# Mutating a minibinder against a Bergeyella porcorum transporter

The target is a transporter from Bergeyella porcorum, or possibly one domain of it.

Target sequence: MIQAQDFISTDRPDQSEGVFVLPRKQLQLETGITFSKNSLTNSTMLRYGIGKNTELRLENGLQTLGKFSTDAIVLSAKQKIFESDNHLPSITGIGYLSYTPNTEHPFSTDAVLAFQQEISPKFSMDWNIGIKERFQSFIWTTILNYSPKDELNFFAEYFADFGNKAPHHSIDLGIMYIINPNFQIDFAVGQSIFTTDGEPFATAGVSYRFRNTPIRSVEKN

Starting binder: DDDDYDREFERALRVALEVAADDEELRERLEAMDPDDFYYFVYSGSPSNRTPAARAVRRAVRRLLR

Predicted structure:
Amino acid sequence: MIQAQDFISTDRPDQSEGVFVLPRKQLQLETGITFSKNSLTNSTMLRYGIGKNTELRLENGLQTLGKFSTDAIVLSAKQKIFESDNHLPSITGIGYLSYTPNTEHPFSTDAVLAFQQEISPKFSMDWNIGIKERFQSFIWTTILNYSPKDELNFFAEYFADFGNKAPHHSIDLGIMYIINPNFQIDFAVGQSIFTTDGEPFATAGVSYRFRNTPIRSVEKN
Amino acid sequence: DDDDYDREFERALRVALEVAADDEELRERLEAMDPDDFYYFVYSGSPSNRTPAARAVRRAVRRLLR
């Protein structure tokens, strides 16, 4: 049996932004929890395509360990810049506006460029470069994806933050499994490197794509 | 808007099927797609979309829609 419907493609659970921009009129939910030594957080993101090359996202984070608080509300836009038709990487830009209540500077902006190169049917590589809050930090990510079959992806990822203090480096490994074309579960574990405590974390989540059904529901008239 | 979306899909699908003329399995897959599946296929890097035939289809459609 040939599966006609293409599988959901997500930005969860890795730290890198992908280059994939939701097609117009498509809606997708990505949500999960992250466990760390002193923290339990939820992050939920709703993604909506508004054109061929543009997606808007709304994300909210909640910290649930100890007492409930909102980390931030993030509005972001994802814009396709260059779609490769050869071996050159595809490029997508992302801009973020974040609001964090009850802080002295509640608004912040970030910008990221995302790159992807399809190496073979089973391997791809992505990387990001970005800036945070008026050049206070530079970020870099690199991720290698291995998909032995259509519904299963493994990744290894490096991510780093280069701010006013010593660089902070991290690695993570993860798995994404597609239960059906509209529904993914995922899991990742990671840690910082070159630190004494390692700062380990784990995340688990789900993502769901809402289908646009080509239904002739136009009644009357 | 909805009419433009449907016309764009039909035009793009026709190009996709022409590019996939020699790949019967890919043609059957393409003919079964609704517009949402089709645009996901065109822009997603899913593993099944990385074969030489699928890459050729995706490149041609991206060029048409650019």

Every structure and outcome here is a computed prediction, and none has been tested experimentally.

## The loop after helix 3 and its surroundings

What happens when the binder's glutamate 25 is mutated to glutamine, asparagine 49 to aspartate and arginine 50 to lysine?

Predicted binding is essentially unchanged, so the starting binder remains the parent sequence. Position 25, in helix 2, leaves target Ile2, and loop position 49 loses its hydrogen bond to target Asp6. Lys50 gives up arginine's hydrogen bond to target Ser124 but forms a salt bridge with target Glu118, possibly offsetting the losses.

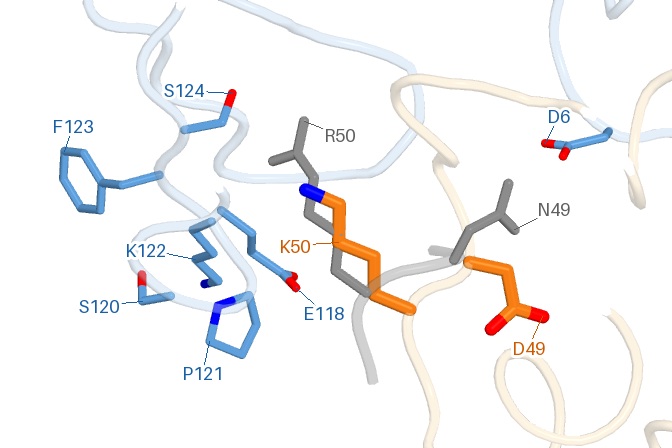
Arginine 50 to lysine and asparagine 49 to aspartate near target Asp6, Glu118 and Ser124, with old side chains gray, new ones orange and target residues blue. These views use one predicted model apiece and draw its polar contacts as dashes; the text goes by what most predictions agree on, which may be fewer bonds.

How about tyrosine 40 to tryptophan, serine 46 to alanine and asparagine 49 to tyrosine?

This candidate ranks level with the parent sequence and is set aside. In helix 3, Tyr40 lies against target Ile8, Ser9, Phe20, Leu22 and Arg209 and hydrogen bonds to Gln28. Tryptophan covers much of that partly hydrophobic patch and bonds to Gln26 instead, so a larger ring seems to fit. Ala46 and Tyr49 make little or no contact.

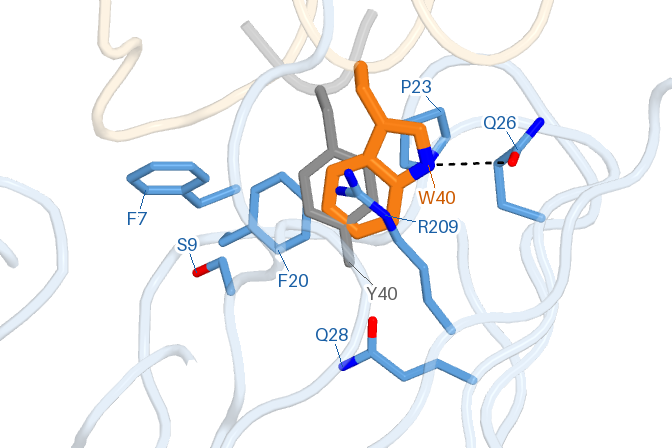
Tyrosine 40 to tryptophan among target Phe20, Pro23, Gln26, Gln28 and Arg209.

Does proline 47 to isoleucine make a difference?

Not appreciably, and it is not kept. The loop proline rests on target Ser147, and isoleucine adds contact with Lys122 for no evident benefit.

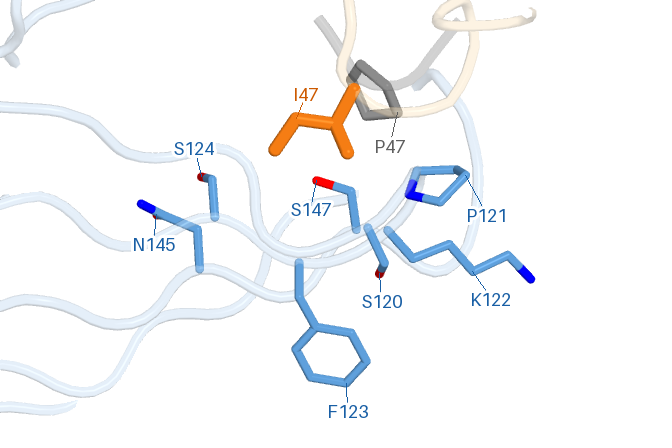
Proline 47 to isoleucine near target Lys122 and Ser147.

## Helix 4 and the segments on either side

What comes of arginine 66 to tyrosine, at the binder's C-terminus?

The candidate ranks about the same, and the parent sequence stays. Neither side chain holds a steady contact with the target, which probably explains the tolerance.

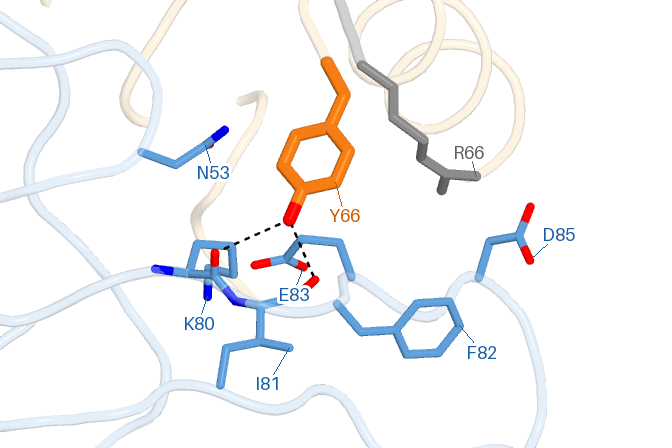
Arginine 66 to tyrosine near target Asn53, Phe82 and Glu83.

What about tyrosine 39 to histidine, asparagine 49 to alanine and arginine 62 to glutamate?

Predicted binding hardly moves, and the mutations are dropped. His39 only grazes target Pro23, where tyrosine sat firmly, and Ala49 cannot supply the hydrogen bond to target Asp6. In helix 4, the charge reversal removes Arg62's salt bridge with target Glu83. These contacts may be dispensable, or new hydrogen bonds from binder Asp1 and Tyr5 may compensate.

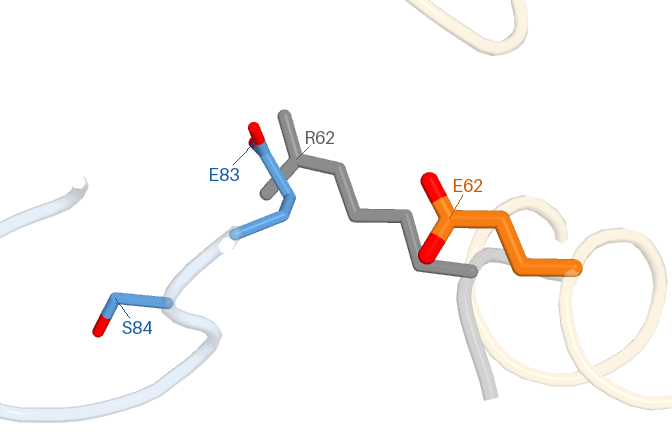
Arginine 62 to glutamate beside target Glu83 and Ser84.

How does proline 47 to tyrosine fare?

It ties with the parent sequence and is not adopted. Tyrosine trades the contact with target Ser147 for hydrogen bonds to Gln116 and Ser124. Its hydroxyl suits these polar partners, but the exchange appears to be an even one.

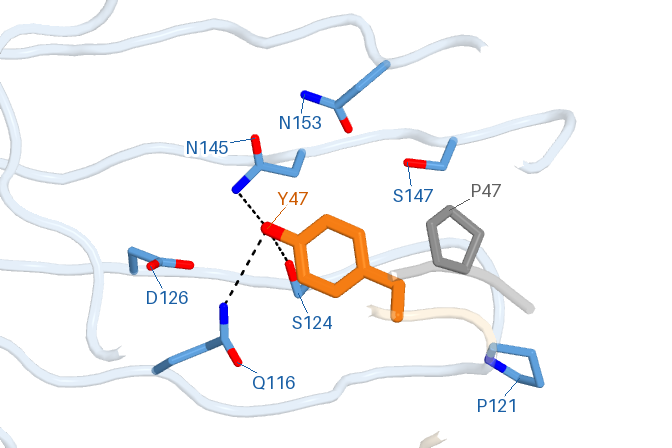
Proline 47 to tyrosine near target Gln116, Ser124 and Ser147.

## The target-facing side of helix 3

What follows from tyrosine 43 to alanine?

The candidate ranks better and becomes the parent sequence. The tyrosine lay against target Phe20 and Pro23, whereas alanine touches only Phe20. Binder Tyr40 now reaches Pro23, and binder Ser44 hydrogen bonds to target Asp6. Removing the bulky ring may let its neighbours settle more closely against the target.

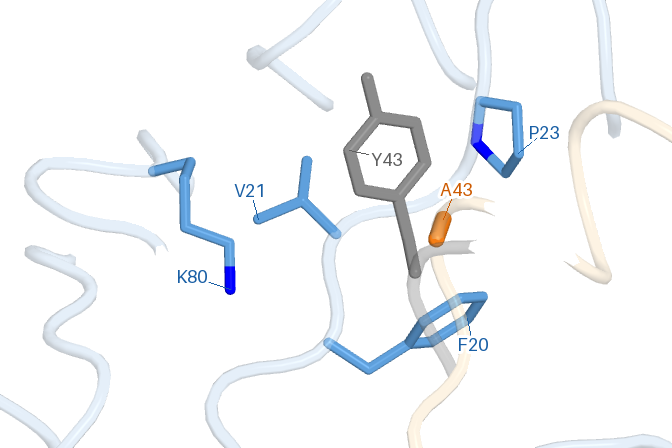
Tyrosine 43 to alanine beside target Phe20 and Pro23.

With Ala43 in place, what do aspartate 36 to phenylalanine, tyrosine 39 to phenylalanine and serine 46 to arginine do?

Predicted binding is improved, and all three enter the parent sequence. Phe36 gives up aspartate's contacts with target Asn212 and lies against Gln26, Arg209 and Arg211, whose long side chains can cradle a ring. Phe39 stays on target Pro23. In the loop, Ser46 bonded to target Asp6, while Arg46 reaches Phe7 and Asp150 and hydrogen bonds to the backbones of Ile8 and Asp150. Because the mutations arrive together, none can be credited alone.

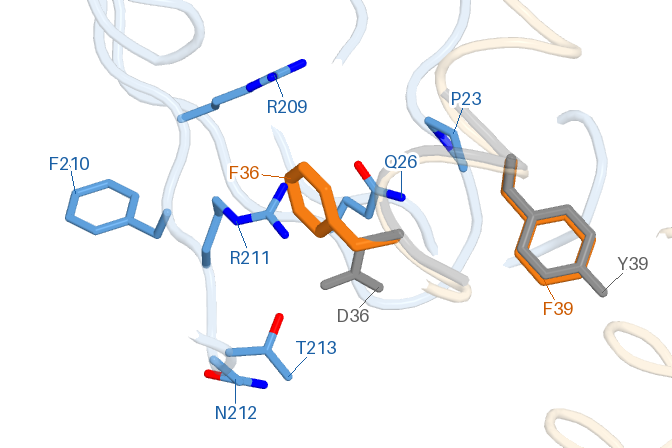
Aspartate 36 to phenylalanine and tyrosine 39 to phenylalanine near target Pro23, Gln26, Arg209 and Arg211.

## The helices and loops around helix 3

What is the effect of aspartate 34 to glutamine, in the loop before helix 3?

The candidate is inferior by the score, so Asp34 stays. Aspartate forms a salt bridge with target Arg211, and neutral glutamine finds no lasting partner. The negative charge is probably what this site needs.

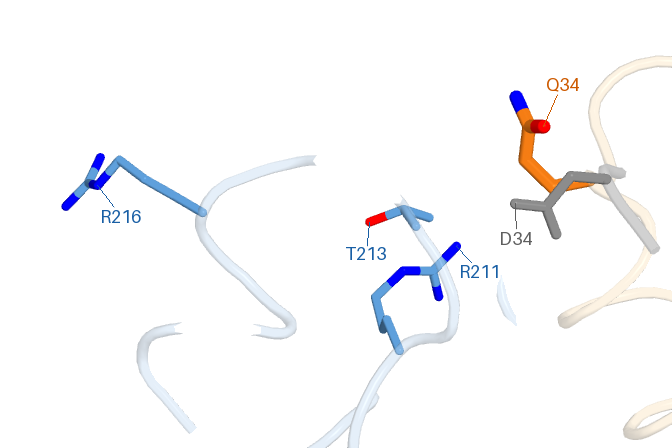
Aspartate 34 to glutamine near target Arg211.

And alanine 32 to glycine, in helix 2?

It ranks far worse and is discarded. Both residues only brush target Ala4, so direct contact does not explain the drop. The binder shifts on the target, and its Arg29 and Ser44 lose contacts with target Ala4 and Asp6, respectively. Glycine's flexibility may loosen the helix and disturb these residues.

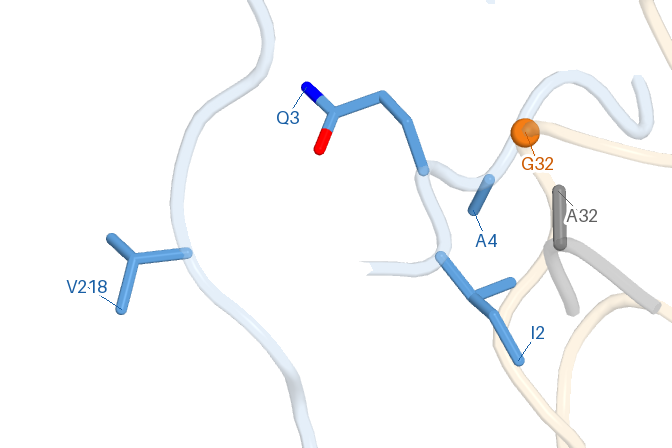
Alanine 32 to glycine near target Ile2, Gln3 and Ala4.

How does arginine 55 to isoleucine, in helix 4, compare?

Predicted binding is about the same, and the parent sequence is retained. Arginine's salt bridge with target Glu118 disappears, and isoleucine makes no steady contact. Binder Arg50 also pairs with Glu118, which may make Arg55 redundant.

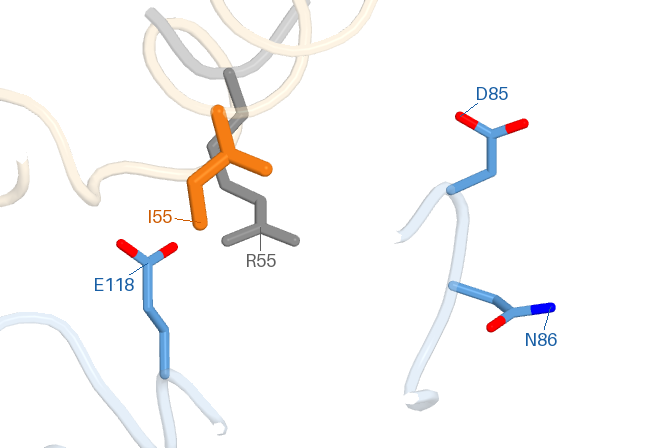
Arginine 55 to isoleucine near target Asp85, Asn86 and Glu118.

What results from aspartate 4 to tyrosine, in helix 1?

Predicted binding is reduced, and the mutation is rejected. Aspartate has no stable partner on the target, while tyrosine rests against Arg24, so the contacts do not account for the result. Losing a negative charge near target Arg24 and Lys52 is one possible cause.

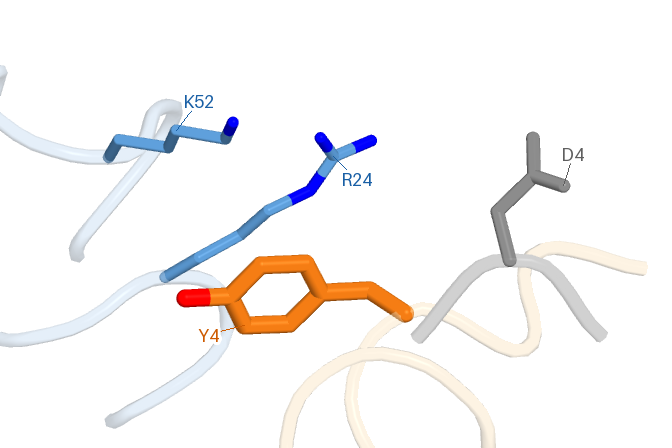
Aspartate 4 to tyrosine near target Arg24 and Lys52.

What happens with arginine 29 to glutamate, in helix 2?

This candidate ranks worse, so arginine is kept. Arg29 lies along target Ile2 and Ala4, hydrogen bonds to the backbone of Gln3 and forms a salt bridge with Asp6. Glutamate retains only a faint touch on Ala4, and Asp6 probably repels it.

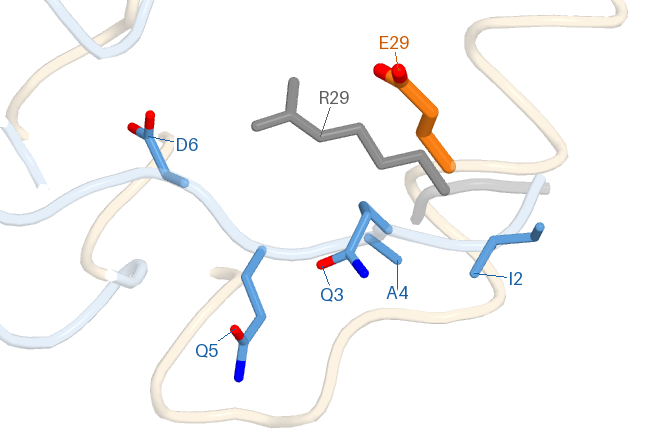
Arginine 29 to glutamate beside target Ile2, Gln3, Ala4 and Asp6.

## Helix 3, its adjoining loop and helix 1

How do tyrosine 40 to phenylalanine, serine 44 to arginine and arginine 50 to serine fare together?

The combination is inferior by the score and is not carried forward. Phe40 keeps much of the packing but lacks the hydroxyl that bonded to target Gln28 and the Ser9 backbone. Position 44 exchanges a hydrogen bond to target Asp6 for a salt bridge with Glu118, while Ser50 loses arginine's hold on Glu118 and Pro121. The binder also shifts, and the cost cannot be assigned to one mutation.

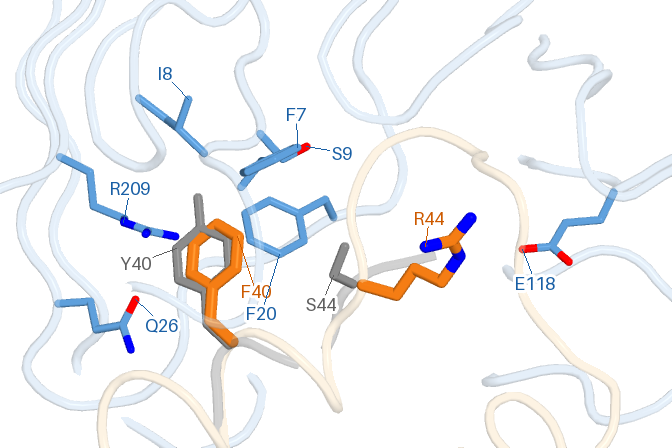
Tyrosine 40 to phenylalanine and serine 44 to arginine near target Ile8, Ser9, Phe20, Glu118 and Arg209.

What does phenylalanine 36 to asparagine do?

Predicted binding is sharply reduced, so Phe36 remains. Asparagine preserves the backbone hydrogen bond and contact with target Gln26 but no longer lies against Arg209 and Arg211. This single mutation suggests that the ring's packing against those arginines matters greatly.

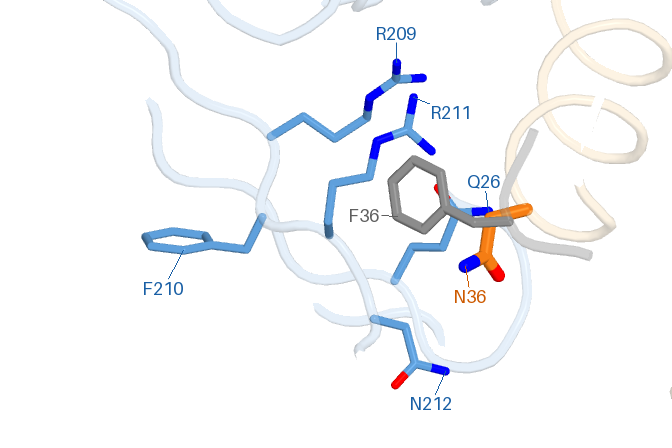
Phenylalanine 36 to asparagine near target Gln26, Arg209 and Arg211.

What about proline 47 to threonine?

The candidate ranks worse and is dropped. Threonine leaves target Ser147 and only skims Asp150, and binder Arg50 loses its hydrogen bond to the backbone of target Pro121. Isoleucine and tyrosine were tolerated in the starting binder, so proline may not be essential. Threonine may offer too little contact, or the loop may be less forgiving in this parent sequence.

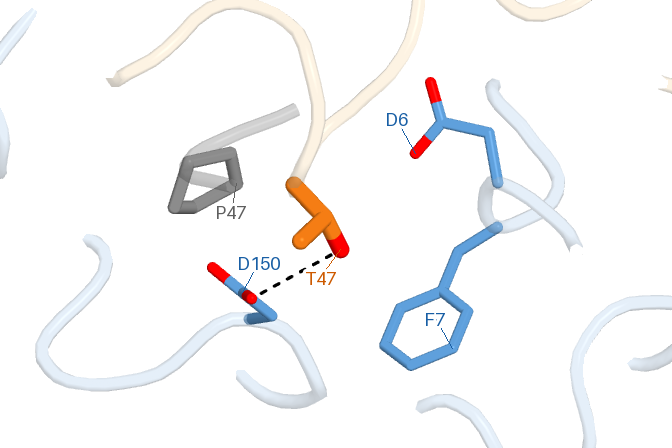
Proline 47 to threonine near target Asp6, Phe7 and Asp150, with the old binder laid onto the new pose.

How does glutamate 8 to aspartate, in helix 1, turn out?

It is superior by the score and becomes the parent sequence. Glutamate forms a salt bridge with target Lys52, while aspartate pairs with both Lys52 and Arg24. The shorter side chain seems to place the same charge more favorably between these basic residues.

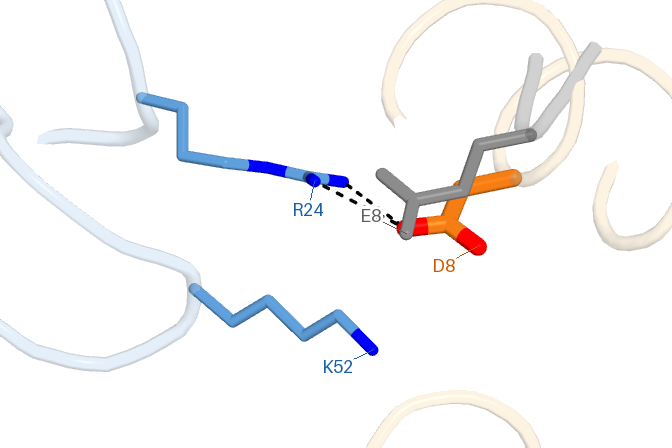
Glutamate 8 to aspartate beside target Arg24 and Lys52.

## What the target wants from a binder

The best design overall carries Asp8, Phe36, Phe39, Ala43 and Arg46. It ranks far better than the starting binder, and its interface is predicted with confidence.

Final binder: DDDDYDRDFERALRVALEVAADDEELRERLEAMDPFDFFYFVASGRPSNRTPAARAVRRAVRRLLR

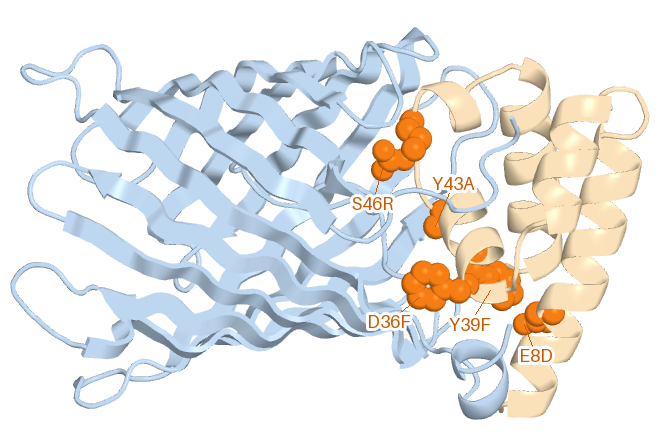
The whole final complex, with the target pale blue, the binder pale orange and side chains that differ from the start as orange spheres.

The predictions favor an interface centered on the binder's helix 3. It has an aromatic ring at 36 against target Arg209 and Arg211, a ring that can also hydrogen bond at 40 beside target Phe20, and a small residue at 43. Phe39 covers target Pro23, and Arg46 and Pro47 help the following loop reach the target around Asp150, though the separate value of Phe39 and Arg46 is untested.

Around this core, the predictions favor matching charges: binder Asp8 facing Arg24 and Lys52, Asp34 facing Arg211, and Arg29 facing Asp6. The salt bridges from binder positions 55 and 62 appear less important.

They disfavor glycine at 32, asparagine at 36, threonine at 47, tyrosine in place of Asp4, neutralizing Asp34 and reversing the charge of Arg29. Extra contact alone does not ensure better predicted binding, and a smaller side chain can help where it improves the fit.